The target is the stress-response A/B barrel domain-containing protein from an unclassified Polynucleobacter.

Target sequence: MKSTVANVAGYHHVSIYQLLPTALGASRTENTVKLRNWLNQIVANSPEIIGFELIQGNDSSDSANNILMRVVYRNTDGLAKTRSNPEHQKMMAWFSQVSDSKRMNVDYWVSA

Starting nanobody, numbered sequentially along the chain: EVQLVESGGGLVQAGGSLRLSCVASGINISRLDLAWYRQPPGNERDWVATIDEGSTDYADSVKGRFTVSRDNAKNTLYLQMNSLEPEDTATYYCWDDFLEIWGQGTLVTVSS

Structure prediction before any mutation:
């Protein structure tokens, strides 16, 4: 079974980011660890988030630079609440300095 | 705290010009994809223009009349609106695609 989060009923916000090899005096690996830890803290304090996963691409492939982030909300109000969360904004402002300015994302519903 | 603050809206006669500003704080916008949207009274938000590091893009209804630009030193996004028409009347919002946040909006009213 690949991921049970992908099957959670709700509004799925899926994003793919590409981390820079080095940024803010830290490696891609170090920045990925910081991202994961910071996101885990935010998710733990965010009851509007009902599912979360962060998947890093395989080390031995072109996708090794990429991470996939899935956040599942009960509805789009939860997405708006996350966007206005100051800690989330602070994390994303930092993340913009360690990742490519481009991203890909898709939003969709998974039915109950 | 990350904020986007729009200004420069007001009342203008058809054929006139306005320049809108969106000042960002708490995030460096130089490498980010930024956009202007507008919400006409009683309608949904419509995309107006996008700027990224290498290019700009515009909705068909504003091409040739509106120009999006940014000043990285001032951390500010601009929308130059020329040859304004009554259908351009709307609240204009700036949008940061990376953070997925909106500003508060600035009202533009174009009288005939």
């Amino acid at each position: 079974m690949k991921s049970t989060v992908a099957n959670v009923a709700g509004y799925h916000h899926v994003s793919i980011y590409q981390l820079l090899p080095t940024a803010l005096g830290a490696s891609r690996t170090e920045n990925t660890v910081k991202l994961r830890n910071w996101l885990n803290q935010i998710v733990a304090n965010s009851p509007e988030i009902i599912g979360f996963e962060l998947i890093q691409g395989n080390d031995s492939s072109d996708s090794a630079n990429n991470i996939l982030m899935r956040v599942v909300y009960r509805n789009t109000d939860g997405l708006a609440k996350t966007r206005s969360n100051p800690e989330h904004q602070k994390m994303m402002a930092w993340f913009s300095q360690v990742s490519d300015s481009k991203r890909m994302n898709v939003d969709y519903w998974v039915s109950a | 705290e990350v904020q986007l603050v729009e200004s420069g809206g007001g009342l203008v006669q058809a054929g006139g010009s306005l320049r809108l500003s969106c000042v960002a704080s708490g995030i460096n916008i130089s490498r980010l994809d930024l956009a202007w949207y507008r919400q006409p009274p009683g309608n949904e938000r419509d995309w107006v223009a996008t700027i990224d590091e290498g290019s700009t893009d515009y909705a068909d209804s504003v091409k040739g009349r509106f120009t999006v630009s940014r000043d990285n030193a001032k951390n500010t996004l601009y929308l130059q609106m020329n040859s304004l028409e009554p259908e351009d009347t709307a609240t204009y919002y700036c949008w940061d695609d990376f953070l997925e946040i909106w500003g508060q909006g600035t009202l533009v009213t174009v009288s005939s």

All structures and outcomes here are model predictions, and none has been checked by experiment.

## Design 1

D97→S/F98→L, both in the binder's CDR3, is predicted to be harmful relative to the starting nanobody, which remains the baseline. There, D97 forms a salt bridge with target R103, while F98 rests against target Y17, M92, F95 and S96. The variant has no reliable placement on the target. Serine gives up the charge and leucine the broad aromatic face, so either loss could be responsible.

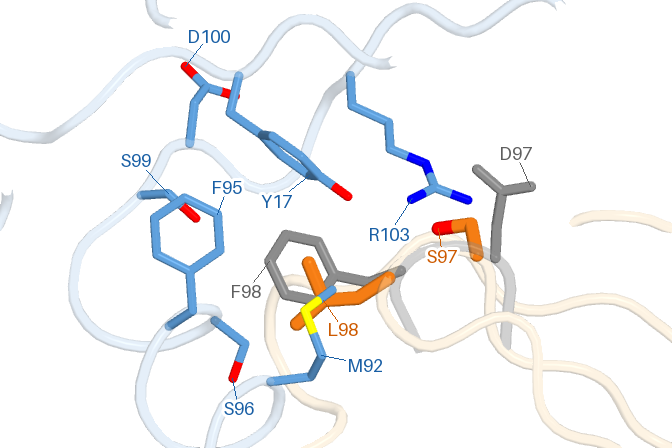
D97→S/F98→L laid onto the earlier pose near target Y17, M92 and R103, with old side chains gray, new ones orange and target residues blue. Each close-up shows one of several predicted models, with close polar atoms joined by dashes; only those that persist from model to model count as bonds in the text.

## Design 2

The prediction for R31→K/L99→K is harmful. In the baseline, R31 of CDR1 hydrogen-bonds to the backbone of target S96 and S99, and binder L99 lies against target M92. Lysine keeps arginine's charge but cannot spread hydrogen bonds as widely, and at 99 it brings a charge to a greasy contact. Either may explain why the binder's position becomes uncertain.

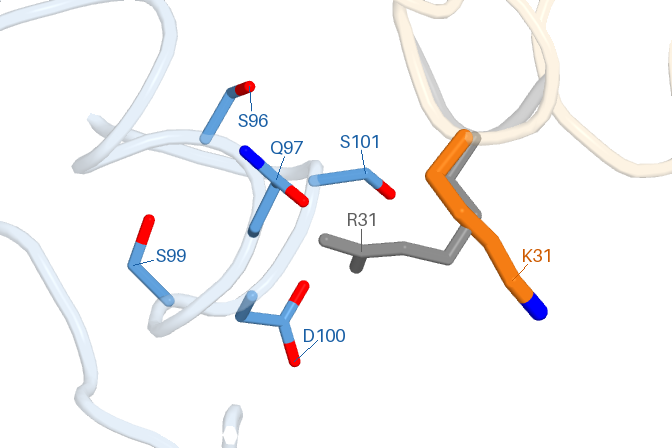
R31→K laid onto the earlier pose near target S96, S99 and S101.

## Design 3

R31→S/E100→H is predicted to be harmful, with no convincing complex. Baseline E100, in CDR3, forms salt bridges with target R83 and R103 and a hydrogen bond with target H13. Histidine offers no negative charge to these arginines, and serine at 31 is probably too short to reach the backbone that R31 holds.

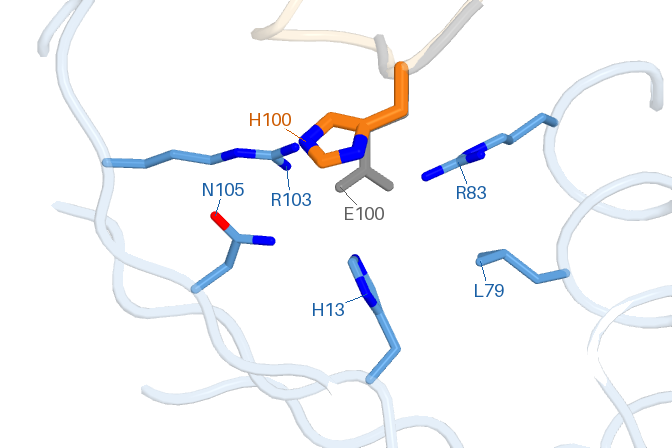
E100→H laid onto the earlier pose near target H13, R83 and R103.

## Design 4

Pairing G26→S/E100→K is predicted to be harmful, and no dependable pose emerges. G26 in CDR1 only grazes target A93, whereas lysine at 100 would put a positive charge between two target arginines. Repulsion is the likelier cause, although losing glycine could also stiffen CDR1.

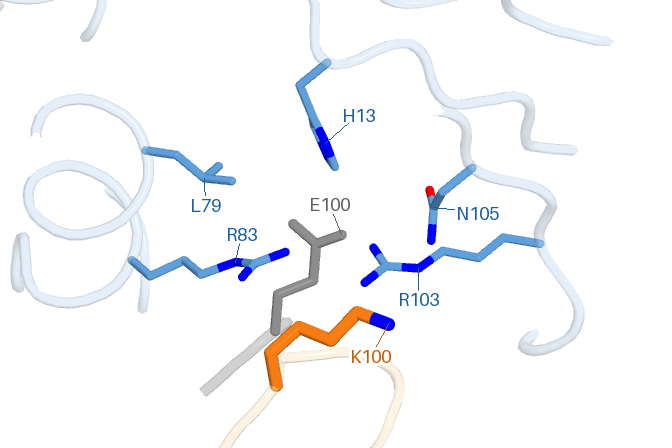
E100→K with target H13, R83 and R103.

## Design 5

G26→L/F98→S comes out as harmful in the prediction. Serine cannot cover the target surface around Y17, M92 and F95 as the F98 ring does, and leucine adds bulk where the binder had a flexible glycine. The model cannot settle on a pose, and the starting nanobody stays the baseline.

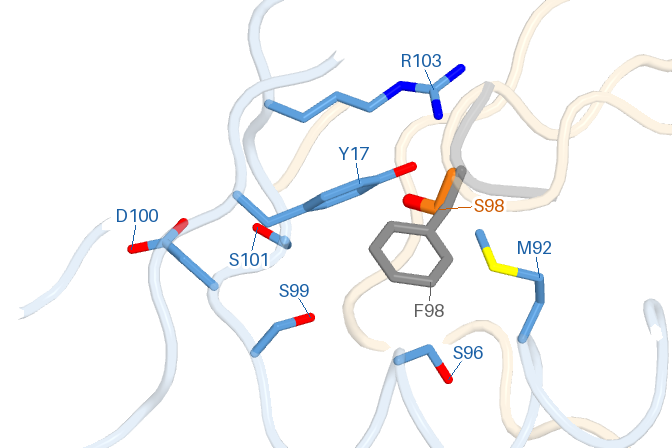
F98→S laid onto the earlier pose near target Y17, M92 and S96.

## Design 6

L32→H/D52→K/W95→E is predicted to be helpful and becomes the baseline. In CDR3, E95 makes a salt bridge with target R83, where W95 had no lasting contact. Neither H32 in CDR1 nor K52 in CDR2 holds the target steadily, and the salt bridges from binder D52 and D33 to target K102 disappear.

The binder also shifts. Its D97 and E100 now pair with target K102, and E100 leans on target H13. CDR3 thus takes over the lysine, which may be why the lost bridges are affordable. No single swap can be credited.

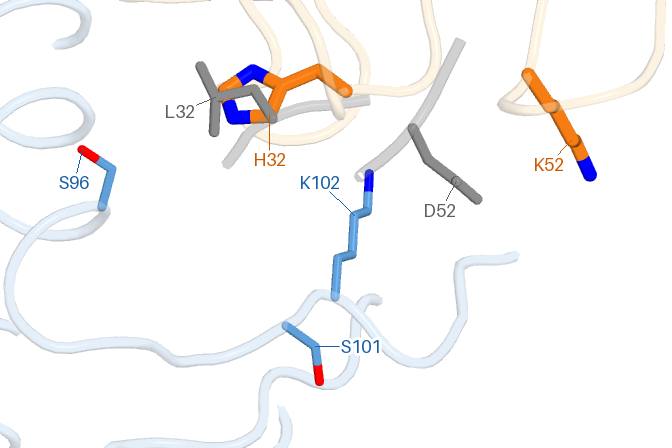
L32→H/D52→K with target S96, S101 and K102.

## Design 7

Against the new baseline, E95→K/E100→D is predicted to be very harmful, leaving no trustworthy pose. Lysine would face target R83 with a like charge, replacing a salt bridge. Aspartate keeps the acid at 100 but is one carbon shorter, perhaps too short to reach target H13, Y17 and K102 as glutamate does.

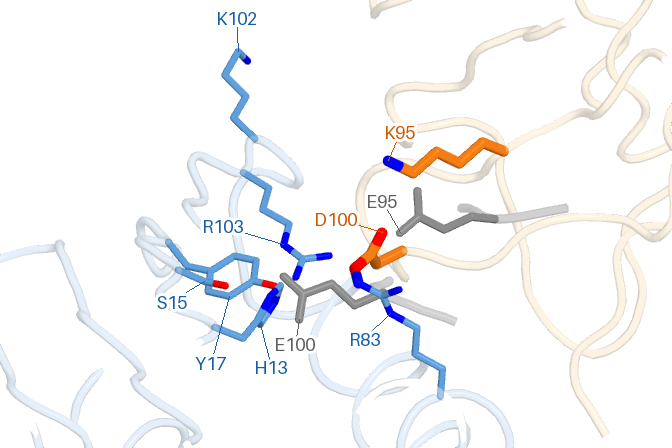
E95→K/E100→D with target H13, Y17, R83 and K102.

## Design 8

A strongly harmful effect is predicted for I27→T/F98→P. Binder I27, in CDR1, just brushes target S96. F98 does much more, lying against target Y17, S96, S101 and K102 and hydrogen-bonding to Y17 through its backbone. Proline removes the aromatic ring and the backbone NH and constrains the loop, which plausibly accounts for the loss of a defined pose.

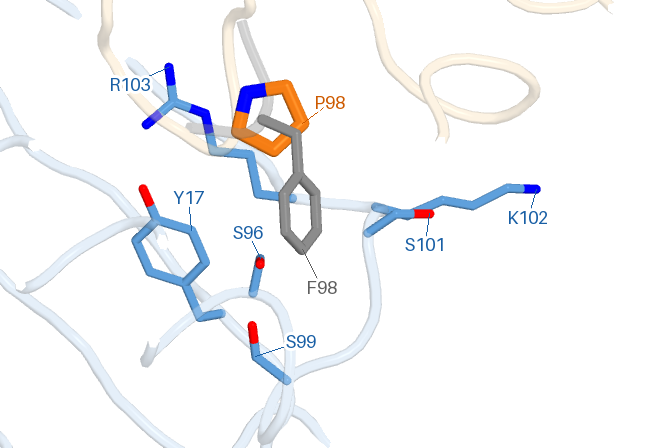
F98→P with target Y17, S96, S101 and K102.

## Design 9

E95→D/D97→Q is predicted to be very harmful. The shorter acid at 95 may fall short of target R83, and neutral glutamine cannot replace the salt bridge from D97 to target K102. Both swaps look modest, but together they put two charge pairs at risk, and the binder is no longer placed reliably.

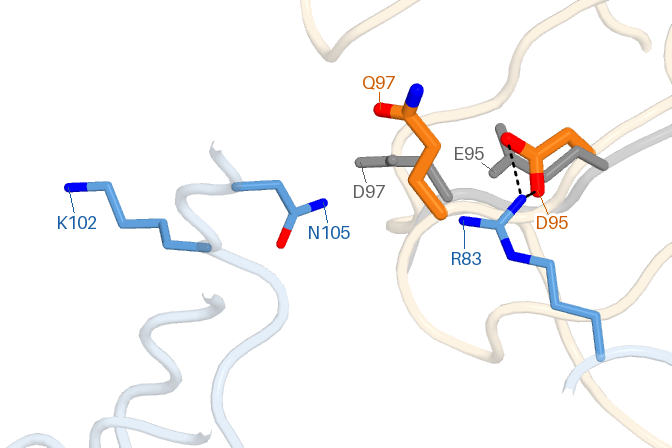
E95→D/D97→Q with target R83 and K102.

## Design 10

L99→V/I101→L, both in CDR3, is predicted to be very helpful and is carried forward. The partners stay the same: V99 sits against target M92 and L101 against target Q89, both helix residues. Elsewhere, binder R31 gains a salt bridge with target D100, and F98 extends its contact to target S99. The reshaped nonpolar side chains may let the loop seat better, though their separate effects are unknown.

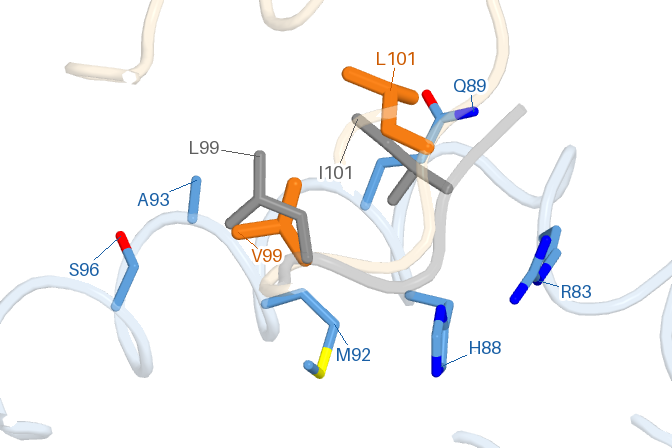
L99→V/I101→L with target Q89 and M92.

## Design 11

E53→P/E95→W is predicted to be strongly helpful, giving a new baseline. Position 95 returns to tryptophan, which now lies against target R83, and binder E100 gains the salt bridge to that arginine. An aromatic face suits arginine's flat, charged end, so R83 may benefit from having both a ring and an acid beside it. Position 53 in CDR2 has no persistent target contact before or after, so the contacts do not explain any contribution from proline.

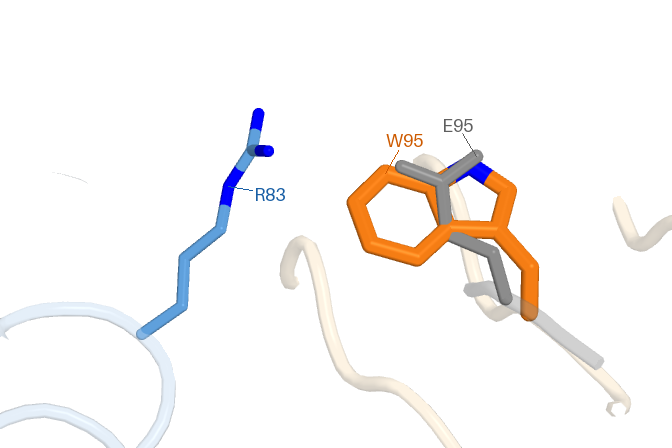
E95→W with target R83.

## Design 12

For D97→Y/E100→W, the predicted effect is very harmful. Baseline D97 pairs with target K102, while E100 bridges target K102 and R83 and hydrogen-bonds to H13. Two large neutral rings remove all these salt bridges and may crowd the site. No credible pose remains.

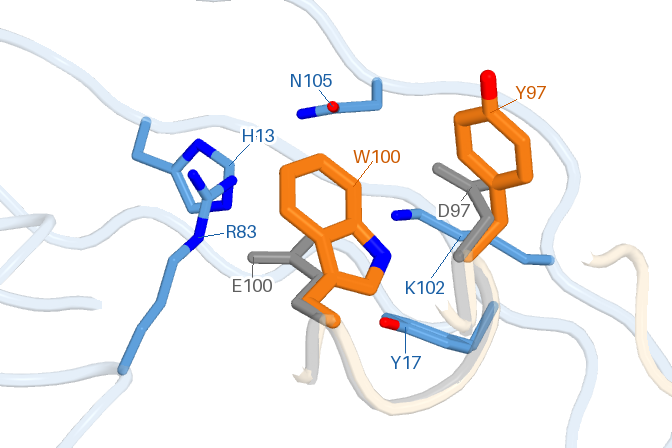
D97→Y/E100→W laid onto the earlier pose near target H13, R83 and K102.

## Design 13

V99→P/E100→T is predicted to be very harmful, and the binder's placement becomes uncertain. Threonine has neither the charge nor the length to link target R83 and K102. Proline is nonpolar, like the valine that touches target M92, but may bend the middle of CDR3 out of shape.

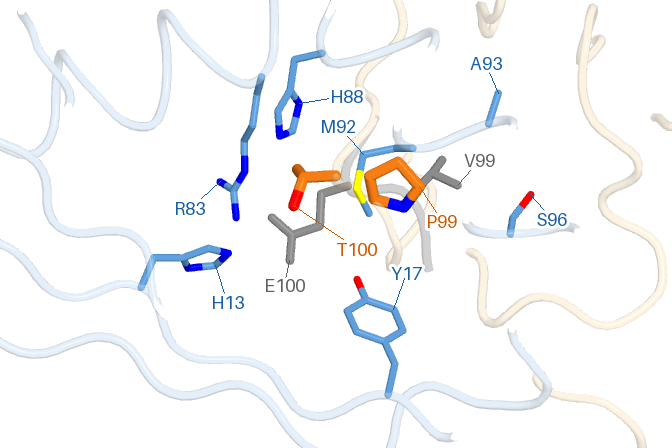
V99→P/E100→T laid onto the earlier pose near target H13, R83 and M92.

## Design 14

The swaps H32→L/W95→E are predicted to be very harmful, with no well-defined complex. They remove the ring against target R83 and change a CDR1 residue that only skims target S96. Yet L32 is present in the starting nanobody, and E95 in designs 6 and 10, all of which have a pose. The contacts do not fully explain the result; these residues probably depend on their surroundings in the binder.

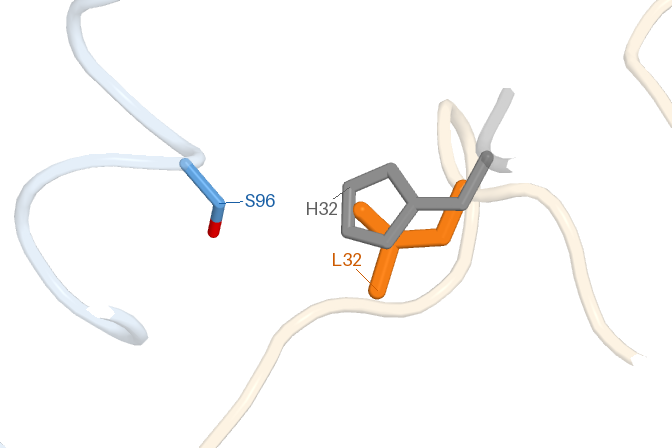
H32→L with target S96.

## Design 15

D57→Y/E100→R is predicted to be strongly harmful. D57 in CDR2 has no regular partner on the target. Arginine at 100, however, reverses the charge that sits between target R83 and K102. As with lysine in design 4, repulsion is a reasonable explanation for the missing pose.

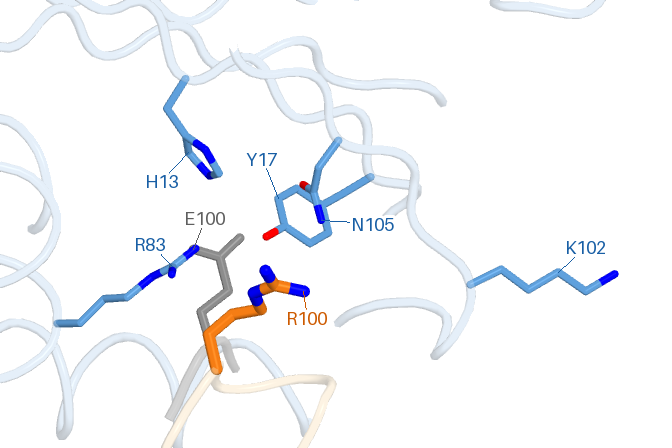
E100→R with target H13, R83 and K102.

## Design 16

Exchanging the two acids, D97→E/E100→D, is predicted to be very harmful. Net charge is unchanged, but the model finds no reliable arrangement. A longer side chain at 97 may overshoot target K102, and a shorter one at 100 may fail to span target H13, R83 and K102. Where the charges sit appears to matter.

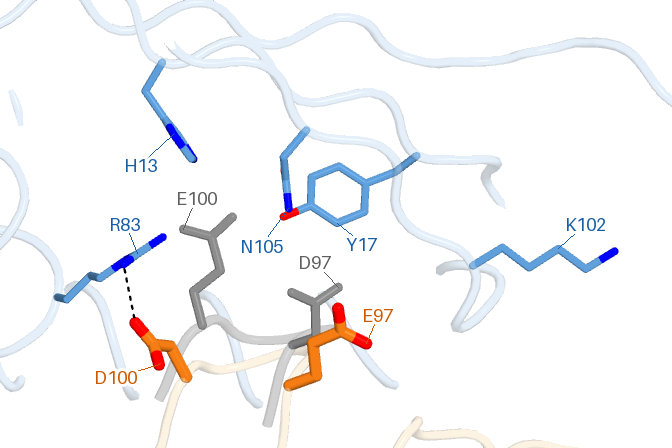
D97→E/E100→D with target H13, R83 and K102.

## Design 17

D97→Q/V99→I/E100→K registers as very harmful in the prediction, without a settled pose. One acid facing target K102 becomes neutral and the other positive. Isoleucine adds only one carbon beside target M92, so the charge changes are the likelier cause, though its own effect is not separated out.

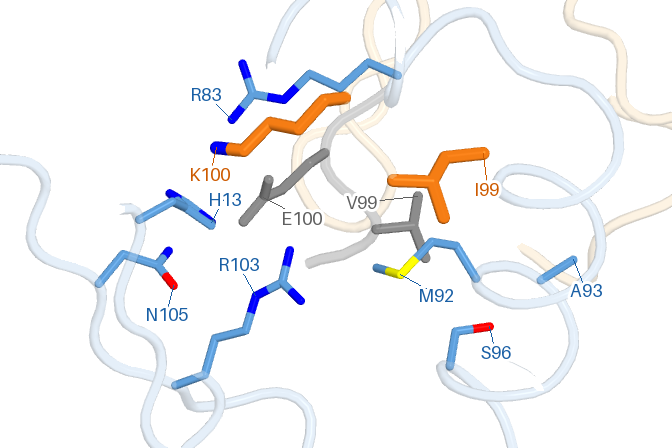
V99→I/E100→K with target H13, R83 and M92.

## Design 18

I27→M/D97→Y/E100→N is predicted to be very harmful. Here the binder does find a pose, but a shifted one. M27 touches target A93 as I27 did. Y97 makes a backbone hydrogen bond to target R83, and N100 rests on R83 with a backbone hydrogen bond to target Q89.

The salt bridges of both acids are gone, as are the contacts of binder W95 with R83 and V2 with A93, and the backbone bond from F98 to target Y17. Binder R31 and H32 gain hydrogen bonds to target S96, but these apparently do not compensate.

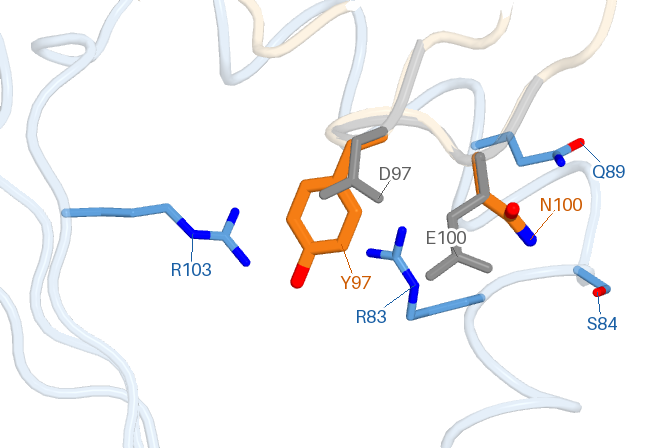
D97→Y/E100→N, with the old binder laid onto the new pose, near target R83, Q89 and R103.

## The resulting binder

Design 11 is the best overall, predicted to be far better than the start and to have a confidently modelled interface. It carries L32→H/D52→K/E53→P/L99→V/I101→L, with position 95 back at its original tryptophan.

Final sequence: EVQLVESGGGLVQAGGSLRLSCVASGINISRHDLAWYRQPPGNERDWVATIKPGSTDYADSVKGRFTVSRDNAKNTLYLQMNSLEPEDTATYYCWDDFVELWGQGTLVTVSS

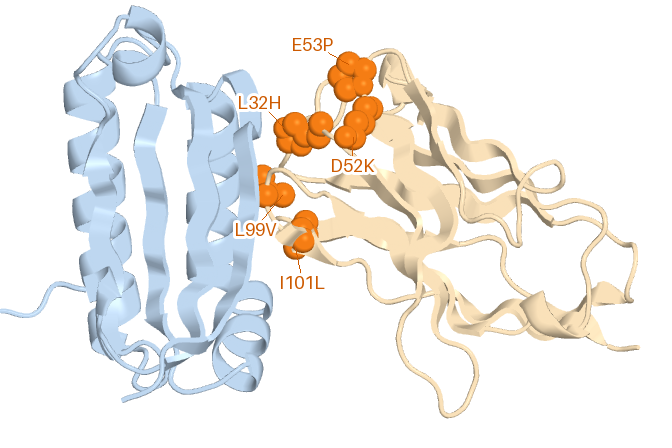
The final complex, with the target pale blue, the binder pale orange and side chains that differ from the start as orange spheres.

## What this target wants

The predictions favor an interface carried by CDR3, with two well-placed acids. Binder D97 pairs with target K102, and E100 links K102 and R83 while hydrogen-bonding to H13. Aromatic residues accompany them: W95 against target R83, and F98 across target Y17, S96 and the stretch from S99 to K102.

Against the target's helical surface, the model favors aliphatic side chains: binder V99 on M92, L101 on Q89, I27 on A93 and framework V2 on Q89 and A93. Binder H32, K52 and P53 arrive in helpful combinations, but have little direct contact and no established individual role.

The predictions argue against neutralizing or resizing the acids at 97 and 100, placing positive charge at 95, 99 or 100, replacing the ring at 98, or putting proline at 98 or 99. Every design that alters D97, F98 or E100 fares worse. Since each has several swaps, that repeated pattern is stronger evidence than any one result.